An exposed phenylalanine and its neighbors

On one face of a HIT family protein from Bacillales, a phenylalanine on a strand lies open to a partner. Around it are other aromatic and greasy side chains, and at the edges sit charged and polar ones. A binder for this site has to satisfy both. HIT proteins take their name from a histidine triad motif.

The target's sequence is: MRTITLANGETVEVECLSCALVNGLIEPEGGVVMVTEHFHAHQDVAYPIPGLIILASKRHLKSLDELTEEERIDYITVLAEIRKAQRNVLGIESVYYFYNEDTTHHFHTWMVPR

The binder is a small protein of three helices, and it begins as: SPFPPLPDPDDPEEVRQYVREFAVFLLEMLASDGAPRMIRIAMAMTRHDAVEYDVSLAEVEEIVDEAIEEVKAQQ

Structure prediction before any mutation:
Amino acid sequence: MRTITLANGETVEVECLSCALVNGLIEPEGGVVMVTEHFHAHQDVAYPIPGLIILASKRHLKSLDELTEEERIDYITVLAEIRKAQRNVLGIESVYYFYNEDTTHHFHTWMVPR
Amino acid sequence: SPFPPLPDPDDPEEVRQYVREFAVFLLEMLASDGAPRMIRIAMAMTRHDAVEYDVSLAEVEEIVDEAIEEVKAQQ
């Protein structure tokens, strides 16, 4: 069980932050950016920053190799759609894609606006 | 391997040290020029991942503040 502090100062206890966001248990202050069949894109719940996007799998899994073929196709497709939106809406010219498996956590990828 | 081993999640000192090293890594990668926006992004990313180690918000903020001062001192 994890204690999450939201941008508005409220706290919530959840088993998994990403699952809570996907299931609508927590509503991010910056809103949900995009939802596909297998993925959910949102801003950070504590510190929403324009163009900083977290793309999380709907299914609770930890590593890239656990994605099904359909999930992998959806993943790369939605990454490209978000990247296009970062360019067209926010004028972001360079993005770092940051992914790590160092924690016992839900699969997610950061799209970091440089 | 050039990377340090992951912390024992039940050892608070190893966890704290890992979070600090992660914060320093992100600050050096994203905010080497000291841009305030990039510092805030590194802080947000550090805090998000530190939740998985059950580190309190207050402790993460202290660790990140120390990491910022460490990176600045290397300038």
């Amino acid at each position: 069980m994890r204690t999450i502090t939201l941008a508005n100062g409220e706290t919530v206890e959840v088993e998994c932050l990403s699952c809570a966001l996907v299931n609508g248990l927590i509503e991010p202050e910056g809103g949900v950016v995009m939802v596909t069949e297998h993925f959910h894109a949102h801003q950070d719940v504590a510190y929403p920053i324009p163009g900083l996007i977290i793309l999380a799998s709907k299914r609770h899994l930890k590593s890239l190799d656990e994605l099904t073929e359909e999930e992998r196709i959806d993943y790369i497709t939605v990454l490209a759609e978000i990247r296009k939106a970062q360019r067209n809406v926010l004028g972001i010219e360079s993005v770092y894609y940051f992914y790590n498996e160092d924690t016992t956590h839900h699969f997610h990828t950061w799209m970091v606006p440089r | 391997s050039p990377f340090p081993p992951l912390p024992d999640p039940d050892d608070p000192e190893e966890v704290r040290q890992y979070v600090r090293e992660f914060a320093v890594f992100l600050l050096e990668m994203l905010a080497s020029d000291g841009a305030p926006r990039m510092i805030r992004i590194a802080m947000a990313m550090t805090r998000h991942d530190a939740v998985e180690y059950d580190v309190s918000l207050a402790e993460v903020e202290e660790i990140v503040d120390e990491a910022i001062e460490e990176v600045k001192a290397q300038q």

The phenylalanine is the target's Phe98. In the starting model, the binder's Phe22, Phe25, Leu26 and Met29 on helix 1 and Met45 on helix 2 all lie against it. Helix 2 also reaches the target's Tyr47, Trp110 and Arg2, and helix 3 reaches Thr5 and Tyr47. Each round changes the best design so far, called the parent. The structures are computer models, and whether a change helps or hurts binding is likewise a computed prediction that no experiment has checked.

What happens when methionine 29 to isoleucine on helix 1, glutamate 52 to aspartate on helix 2 and leucine 57 to lysine on helix 3 are made together? Predicted affinity falls sharply, so the parent stays. In the parent, Met29 rests on Phe98, Leu57 on Thr5, and Glu52 on Thr103 and His105, with its backbone also hydrogen-bonded to Arg2. The model of the variant is too uncertain to show what replaces these. One possibility is that aspartate, a shorter acid, fills less of the space beside Thr103 and His105, but the three changes can't be separated.

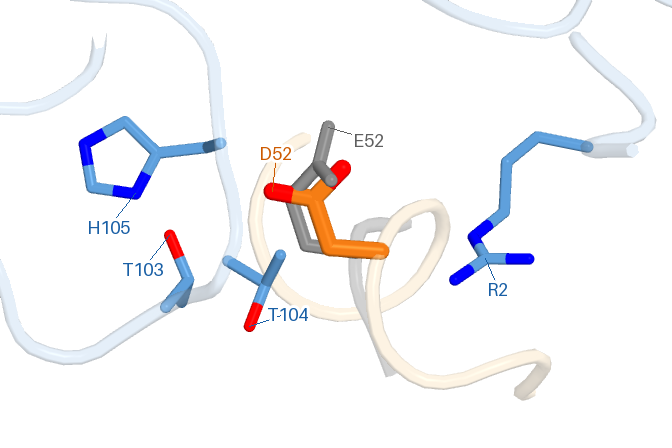
Glutamate 52 to aspartate, laid onto the earlier design's pose, with the old side chain gray, the new one orange and the target's Arg2, Thr103, Thr104 and His105 blue. These views use one predicted model apiece and draw its polar contacts as dashes; only those that persist from model to model count as bonds in the text.

Suppose leucine 57 to lysine is paired instead with phenylalanine 3 to methionine, in the opening loop, and phenylalanine 22 to tyrosine on helix 1. How does this trio do? It is predicted to be advantageous, and it becomes the new parent. Met3 now lies against Asp102, where Phe3 had no steady contact. Tyr22 keeps Phe98 and adds Thr103, while Glu52 gives up its own contact with Thr103. Lys57 still rests on Thr5. Tyrosine's hydroxyl may suit the more polar surroundings of Thr103, though the gain belongs to the group.

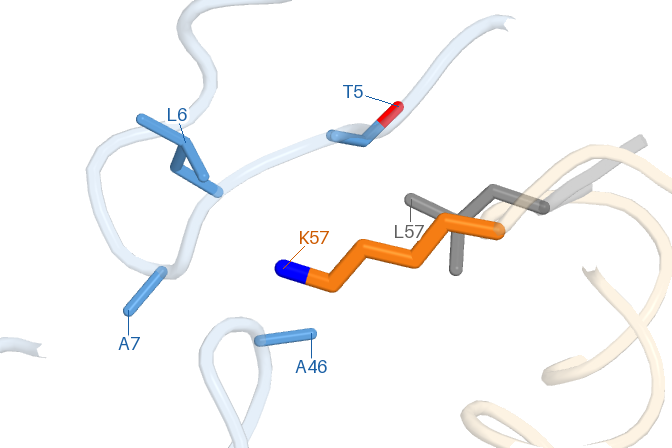
Leucine 57 to lysine, with the target's Thr5, Leu6, Ala7 and Ala46.

Now take methionine 38 to leucine and alanine 44 to glycine, both on helix 2, with aspartate 54 to glutamate in the loop that follows. Is this a stronger binder? It is expected to be a much weaker one, and the parent is kept. Ala44 sits against Tyr47 in the parent, while Met38 only grazes Val112, Pro113 and Arg114, and Asp54 does the same with Met1 and Arg2. The variant's contacts can't be read with confidence. Glycine has no side chain to offer Tyr47, which may be part of the cost.

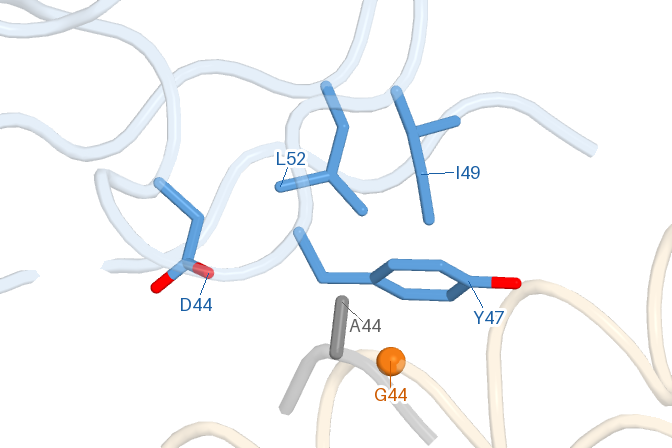
Alanine 44 to glycine, with the target's Asp44, Tyr47, Ile49 and Leu52.

What if phenylalanine 25 on helix 1 becomes histidine, while on helix 2 arginine 47 becomes leucine and glutamate 52 becomes glutamine? The combination is predicted to be very damaging, so the parent stands. Phe25 had rested on Phe98, and His25 finds no steady partner. Leu47 keeps Arg47's place against Tyr47. Gln52 trades a salt bridge with Arg2 and contact with His105 for hydrogen bonds to Asp102 and Thr104. A likely contributor is the loss of a greasy aromatic partner for Phe98, since histidine is more polar.

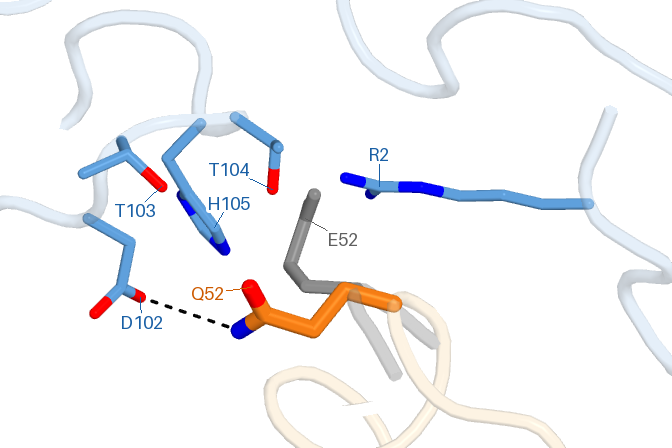
Glutamate 52 to glutamine, with the target's Arg2, Asp102, Thr103, Thr104 and His105.

How does the design respond to leucine 6 to tyrosine in the opening loop, with alanine 44 to glutamate and aspartate 49 to glutamate on helix 2? Predicted affinity is far lower, and the parent is unchanged. Tyr6 stays against Asp102 and gains a hydrogen bond to the backbone of Glu101. Glu44 touches Tyr47 and Ile49 but also comes close to the target's Asp44. Glu49 swaps Asp49's hydrogen bond to Thr103 for one to His105, and nears Asp102. These new pairings of negative with negative are a plausible reason for the fall, even though Met38 and Tyr53 pick up contacts.

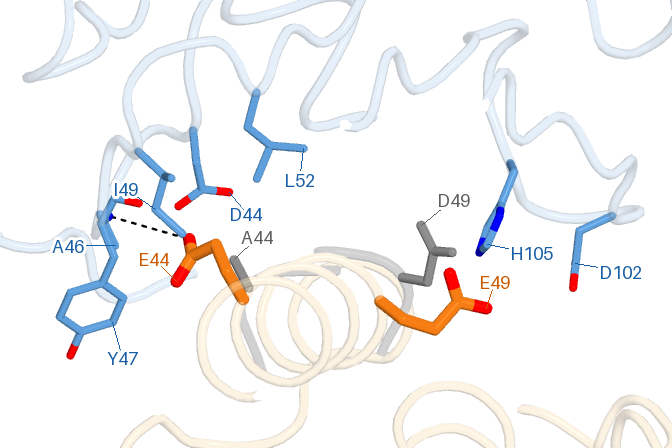
Alanine 44 to glutamate and aspartate 49 to glutamate, with the target's Asp44, Ala46, Tyr47, Ile49, Leu52, Asp102 and His105.

On helix 1, tyrosine 18 becomes histidine and phenylalanine 25 becomes proline; on helix 2, histidine 48 becomes tyrosine. Does the interface hold? Predicted affinity drops steeply, and the parent remains. Before the change, Tyr18 lies against Thr103, Phe25 against Phe98, and His48 against Ile54, His108 and Trp110. Afterward the modelled pose is too unsure to interpret. Proline tends to disrupt a helix, so the one at position 25 is a reasonable suspect.

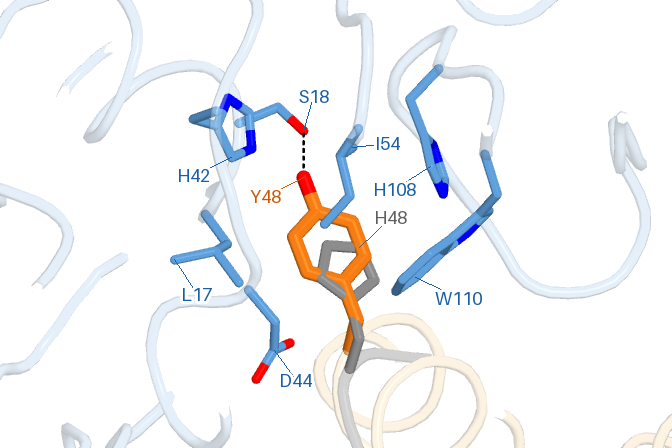
Histidine 48 to tyrosine, with the target's Leu17, Ser18, His42, Asp44, Ile54, His108 and Trp110.

What about returning tyrosine 22 to phenylalanine while helix 2 takes arginine 47 to histidine and aspartate 49 to proline? This is expected to be a much weaker binder, so nothing carries forward. The parent has Tyr22 on Phe98 and Thr103, Arg47 on Tyr47, and Asp49 hydrogen-bonded to Thr103. No trustworthy contacts can be read for the variant. Proline can't form aspartate's side-chain hydrogen bond, and that may weigh against it, but the round doesn't isolate position 49.

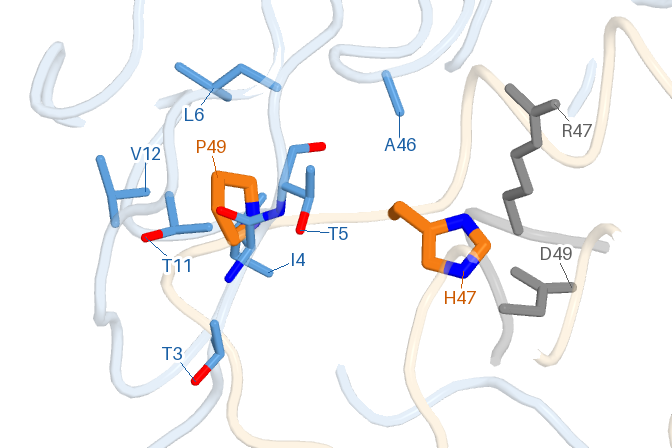
Aspartate 49 to proline and arginine 47 to histidine, laid onto the earlier design's pose, with the target's Thr3, Ile4, Thr5, Leu6, Thr11, Val12 and Ala46.

Methionine 29 to isoleucine comes back, now with alanine 35 to aspartate in the loop between helices 1 and 2, and methionine 43 to leucine on helix 2. Better or worse? Predicted affinity rises, and this becomes the parent. Met29 had touched Tyr96 and Phe98, whereas Ile29 only skims Tyr96 and Arg114. Position 35 has no steady contact either way. Leu43 gains contact with Tyr47, and Tyr53 gains Thr103. Leucine's greasy side chain against Tyr47 may help, but the three changes share the result.

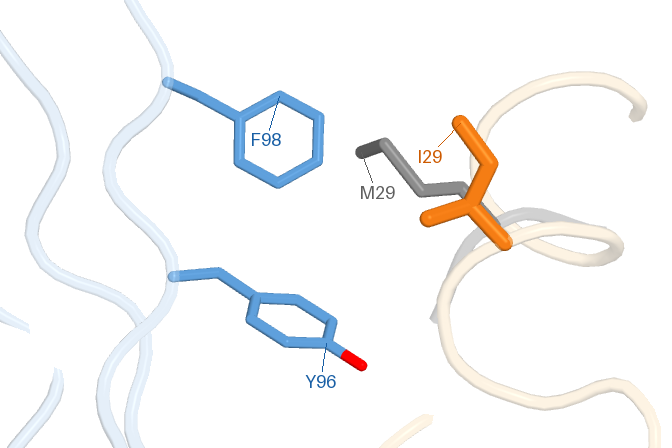
Methionine 29 to isoleucine, with the target's Tyr96 and Phe98.

Can helix 2 take arginine 37 to aspartate, alanine 44 to tyrosine and histidine 48 to tryptophan at once? The prediction is strongly damaging, and the parent is kept. Arg37's side chain hydrogen-bonds to the backbone of Pro113 and Arg114, Ala44 rests on Tyr47, and His48 lies against His108 and Trp110. The variant's own contacts are too uncertain to use. Tyrosine and tryptophan are both much larger than what they replace, so crowding is one possible cause.

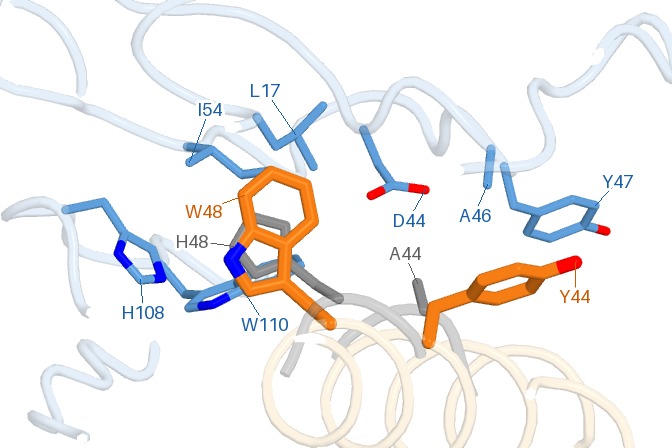
Histidine 48 to tryptophan and alanine 44 to tyrosine, with the target's Leu17, Asp44, Ala46, Tyr47, Ile54, His108 and Trp110.

Consider one change per helix: tyrosine 22 to methionine, arginine 37 to phenylalanine and glutamate 61 to arginine. What follows? Predicted affinity falls a long way, leaving the parent in place. Tyr22 loses its hydrogen bond to Asn100, and Met22 makes no steady contact. Phe37 gives up the bonds to the backbone of Pro113 and Arg114 and settles on Ile49 and Pro113 instead. Arg61 no longer holds Tyr47, which Glu61 had hydrogen-bonded. Contacts from Tyr53 and Lys57 disappear too. The loss of polar partners at positions 22 and 61 may contribute.

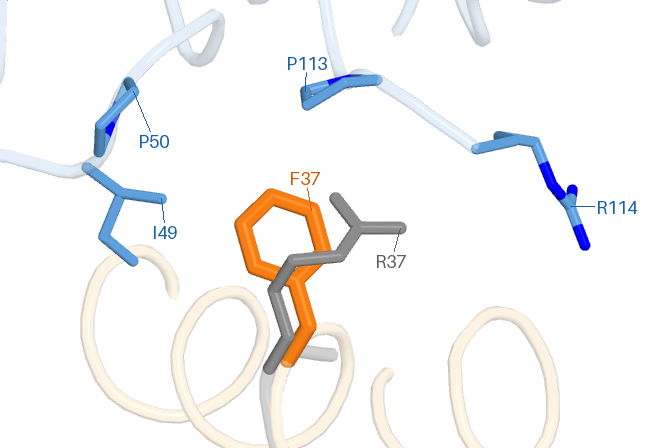
Arginine 37 to phenylalanine, with the target's Ile49, Pro50, Pro113 and Arg114.

If methionine 3 becomes glutamine, leucine 30 on helix 1 becomes tyrosine and aspartate 49 on helix 2 becomes valine, which way does binding go? Down, and by a large margin, according to the prediction; the parent stays. Gln3 gains a hydrogen bond to Asn100. Tyr30 keeps Tyr96, but the backbone hydrogen bond to Arg114 is gone. Val49 has no steady contact where Asp49 had bonded to Thr103, and Asp54 loses a salt bridge with Arg2. Valine's side chain can't hydrogen-bond, which probably suits Thr103 poorly.

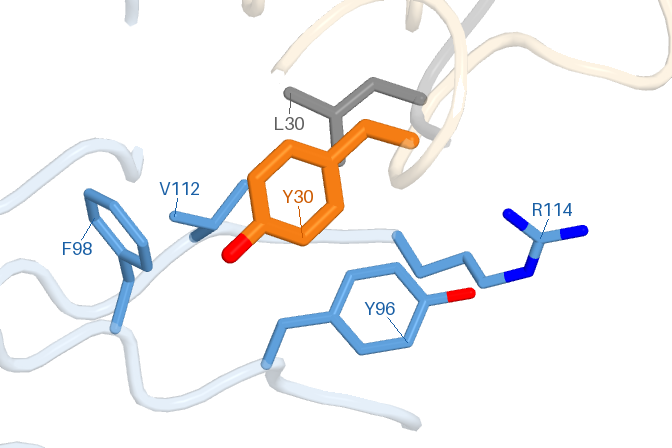
Leucine 30 to tyrosine, with the target's Tyr96, Phe98, Val112 and Arg114.

Arginine 47 to histidine now returns as the only change. Does it behave differently alone? It is predicted to be advantageous, and it is carried into the parent. Arg47 had hydrogen-bonded to the backbone of Thr5 and lain against Ala46 and Tyr47; His47 keeps only Tyr47. Meanwhile Lys57 gains hydrogen bonds to the backbone of Leu6 and Ala46. The smaller side chain may leave Lys57 freer to make them. Here the gain belongs to a single change, at least in this parent.

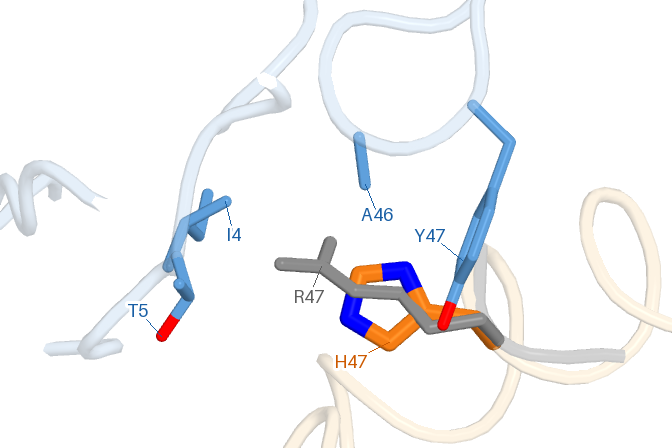
Arginine 47 to histidine, with the target's Ile4, Thr5, Ala46 and Tyr47.

Glutamate 52 to glutamine also gets a round to itself. What does it do without company? It is tolerated: predicted affinity is about the same, and the parent keeps glutamate. The salt bridge with Arg2 goes, while the backbone hydrogen bond to Arg2 and the contact with His105 remain. Gln52 adds a hydrogen bond to the backbone of Thr103. That new bond may roughly repay the lost charge pairing.

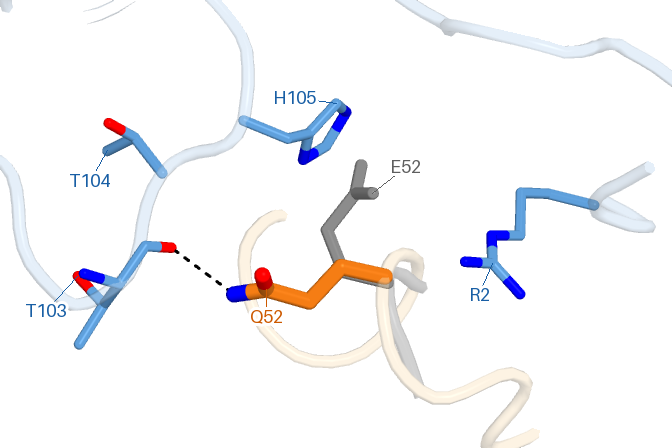
Glutamate 52 to glutamine, with the target's Arg2, Thr103, Thr104 and His105.

Would a larger, aromatic side chain serve Phe98 better, with leucine 26 to phenylalanine alone on helix 1? Predicted affinity hardly moves, so the parent is unchanged. Leu26 rests on Phe98, and so does Phe26. Both side chains are greasy, which may be what matters most here.

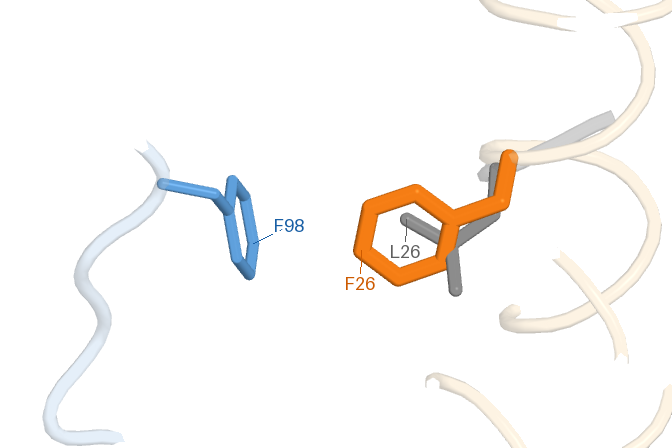
Leucine 26 to phenylalanine, with the target's Phe98.

What if alanine 44 to isoleucine and glutamate 52 to glutamine on helix 2 are joined by aspartate 54 to glutamate in the next loop? The trio is expected to be a much weaker binder, and the parent stays. Yet Ile44 touches more than Ala44 did, reaching Asp44, Ile49, Leu52 and Trp110 as well as Tyr47, and Glu54 forms a salt bridge with Arg2. Against that, Ile41 loses Ile49, Val51 loses Arg2 and Lys57 loses its bond to the backbone of Leu6. Isoleucine's extra bulk may push neighbors out of place.

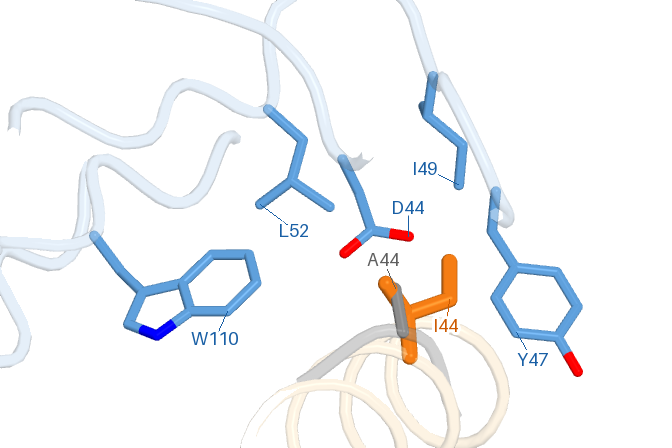
Alanine 44 to isoleucine, with the target's Asp44, Tyr47, Ile49, Leu52 and Trp110.

Next come isoleucine 41 to methionine and histidine 48 to lysine on helix 2, with lysine 57 to tyrosine on helix 3. Is the trio accepted? Predicted affinity is much lower, and the parent is retained. Met41 keeps its neighbors and adds Val112; Lys48 keeps His108 and Trp110 and adds Ile54. Tyr57 hydrogen-bonds to Tyr47 but loses Ala46 and both bonds to the backbone of Leu6 and Ala46. Arg37 also drops its bond to the backbone of Arg114. Losing Lys57's polar anchors may outweigh the added contacts.

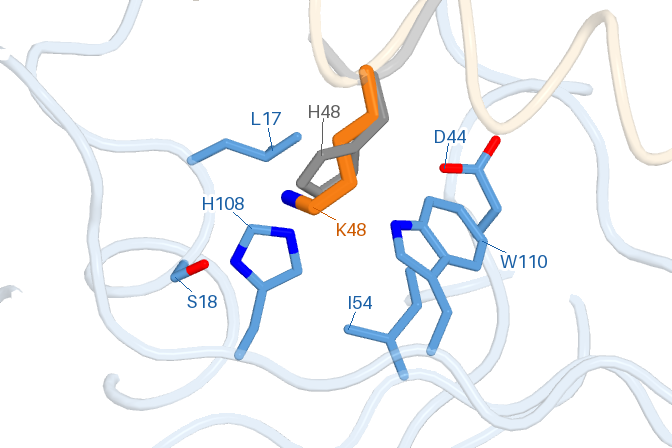
Histidine 48 to lysine, with the target's Leu17, Ser18, Asp44, Ile54, His108 and Trp110.

Finally, how much does arginine 37 matter when leucine replaces it and nothing else changes? Very little, by the prediction: affinity is about the same, and the parent keeps arginine. Leu37 loses the hydrogen bonds to the backbone of Pro113 and Arg114 and merely brushes Ile49. The contacts don't explain why so visible a loss costs so little.

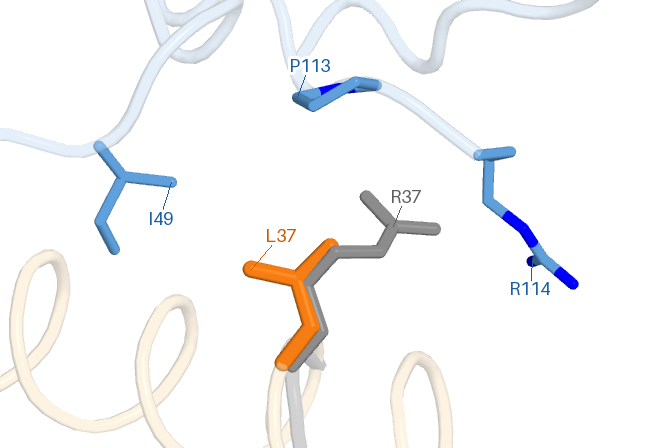
Arginine 37 to leucine, with the target's Ile49, Pro113 and Arg114.

The best design overall is therefore the parent that gained histidine 47. It also carries methionine 3, tyrosine 22, isoleucine 29, aspartate 35, leucine 43 and lysine 57, and its predicted affinity is far higher than the starting design's. Its sequence is: SPMPPLPDPDDPEEVRQYVREYAVFLLEILASDGDPRMIRIALAMTHHDAVEYDVSKAEVEEIVDEAIEEVKAQQ

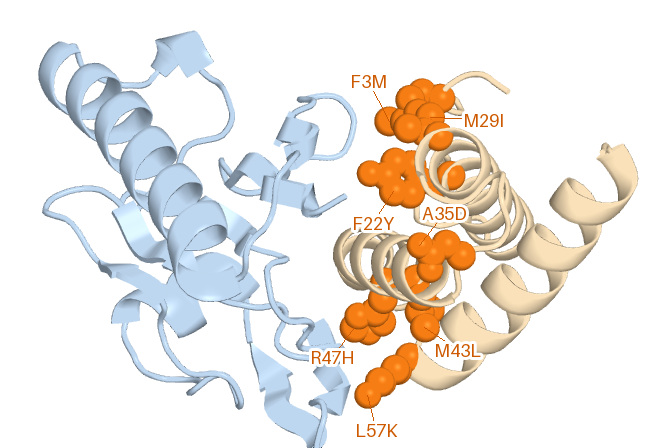
The whole final complex, with the target pale blue, the binder pale orange and the side chains that differ from the start shown as orange spheres.

What does this target want from a binder? The predictions favor greasy side chains from helix 1 around Phe98 and Tyr96. Position 26 accepts leucine or phenylalanine. Phenylalanine at 25 and leucine at 30 look worth keeping, since their replacements appear only in groups that fare badly. On helix 2, Ile41 and Met45 extend this greasy surface toward Ile49, Pro113 and Trp110.

Around Tyr47, the predictions favor histidine at 47, the clearest single gain, and a small alanine at 44. Glycine, glutamate, tyrosine and isoleucine at 44 all belong to losing groups, though none was tried alone. Histidine at 48, beside His108 and Trp110, is likewise the safer choice over tyrosine, tryptophan or lysine.

At the polar edge, aspartate at 49 suits Thr103, and glutamate, proline and valine there all occur in losing groups. Position 52 accepts glutamate or glutamine near Arg2 and Thr103, while the shorter aspartate remains doubtful. On helix 3, lysine at 57 can reach the backbone of Leu6 and Ala46, and glutamate at 61 can bond to Tyr47. Arginine at 37 appears replaceable by leucine, despite its hydrogen bonds.

The things to avoid are negative side chains pushed toward Asp44 or Asp102, proline within the helices, and bulk at position 44. Most of these warnings come from changes made together, so they are best treated as cautions. A contact gained in a model is no guarantee of a better predicted binder.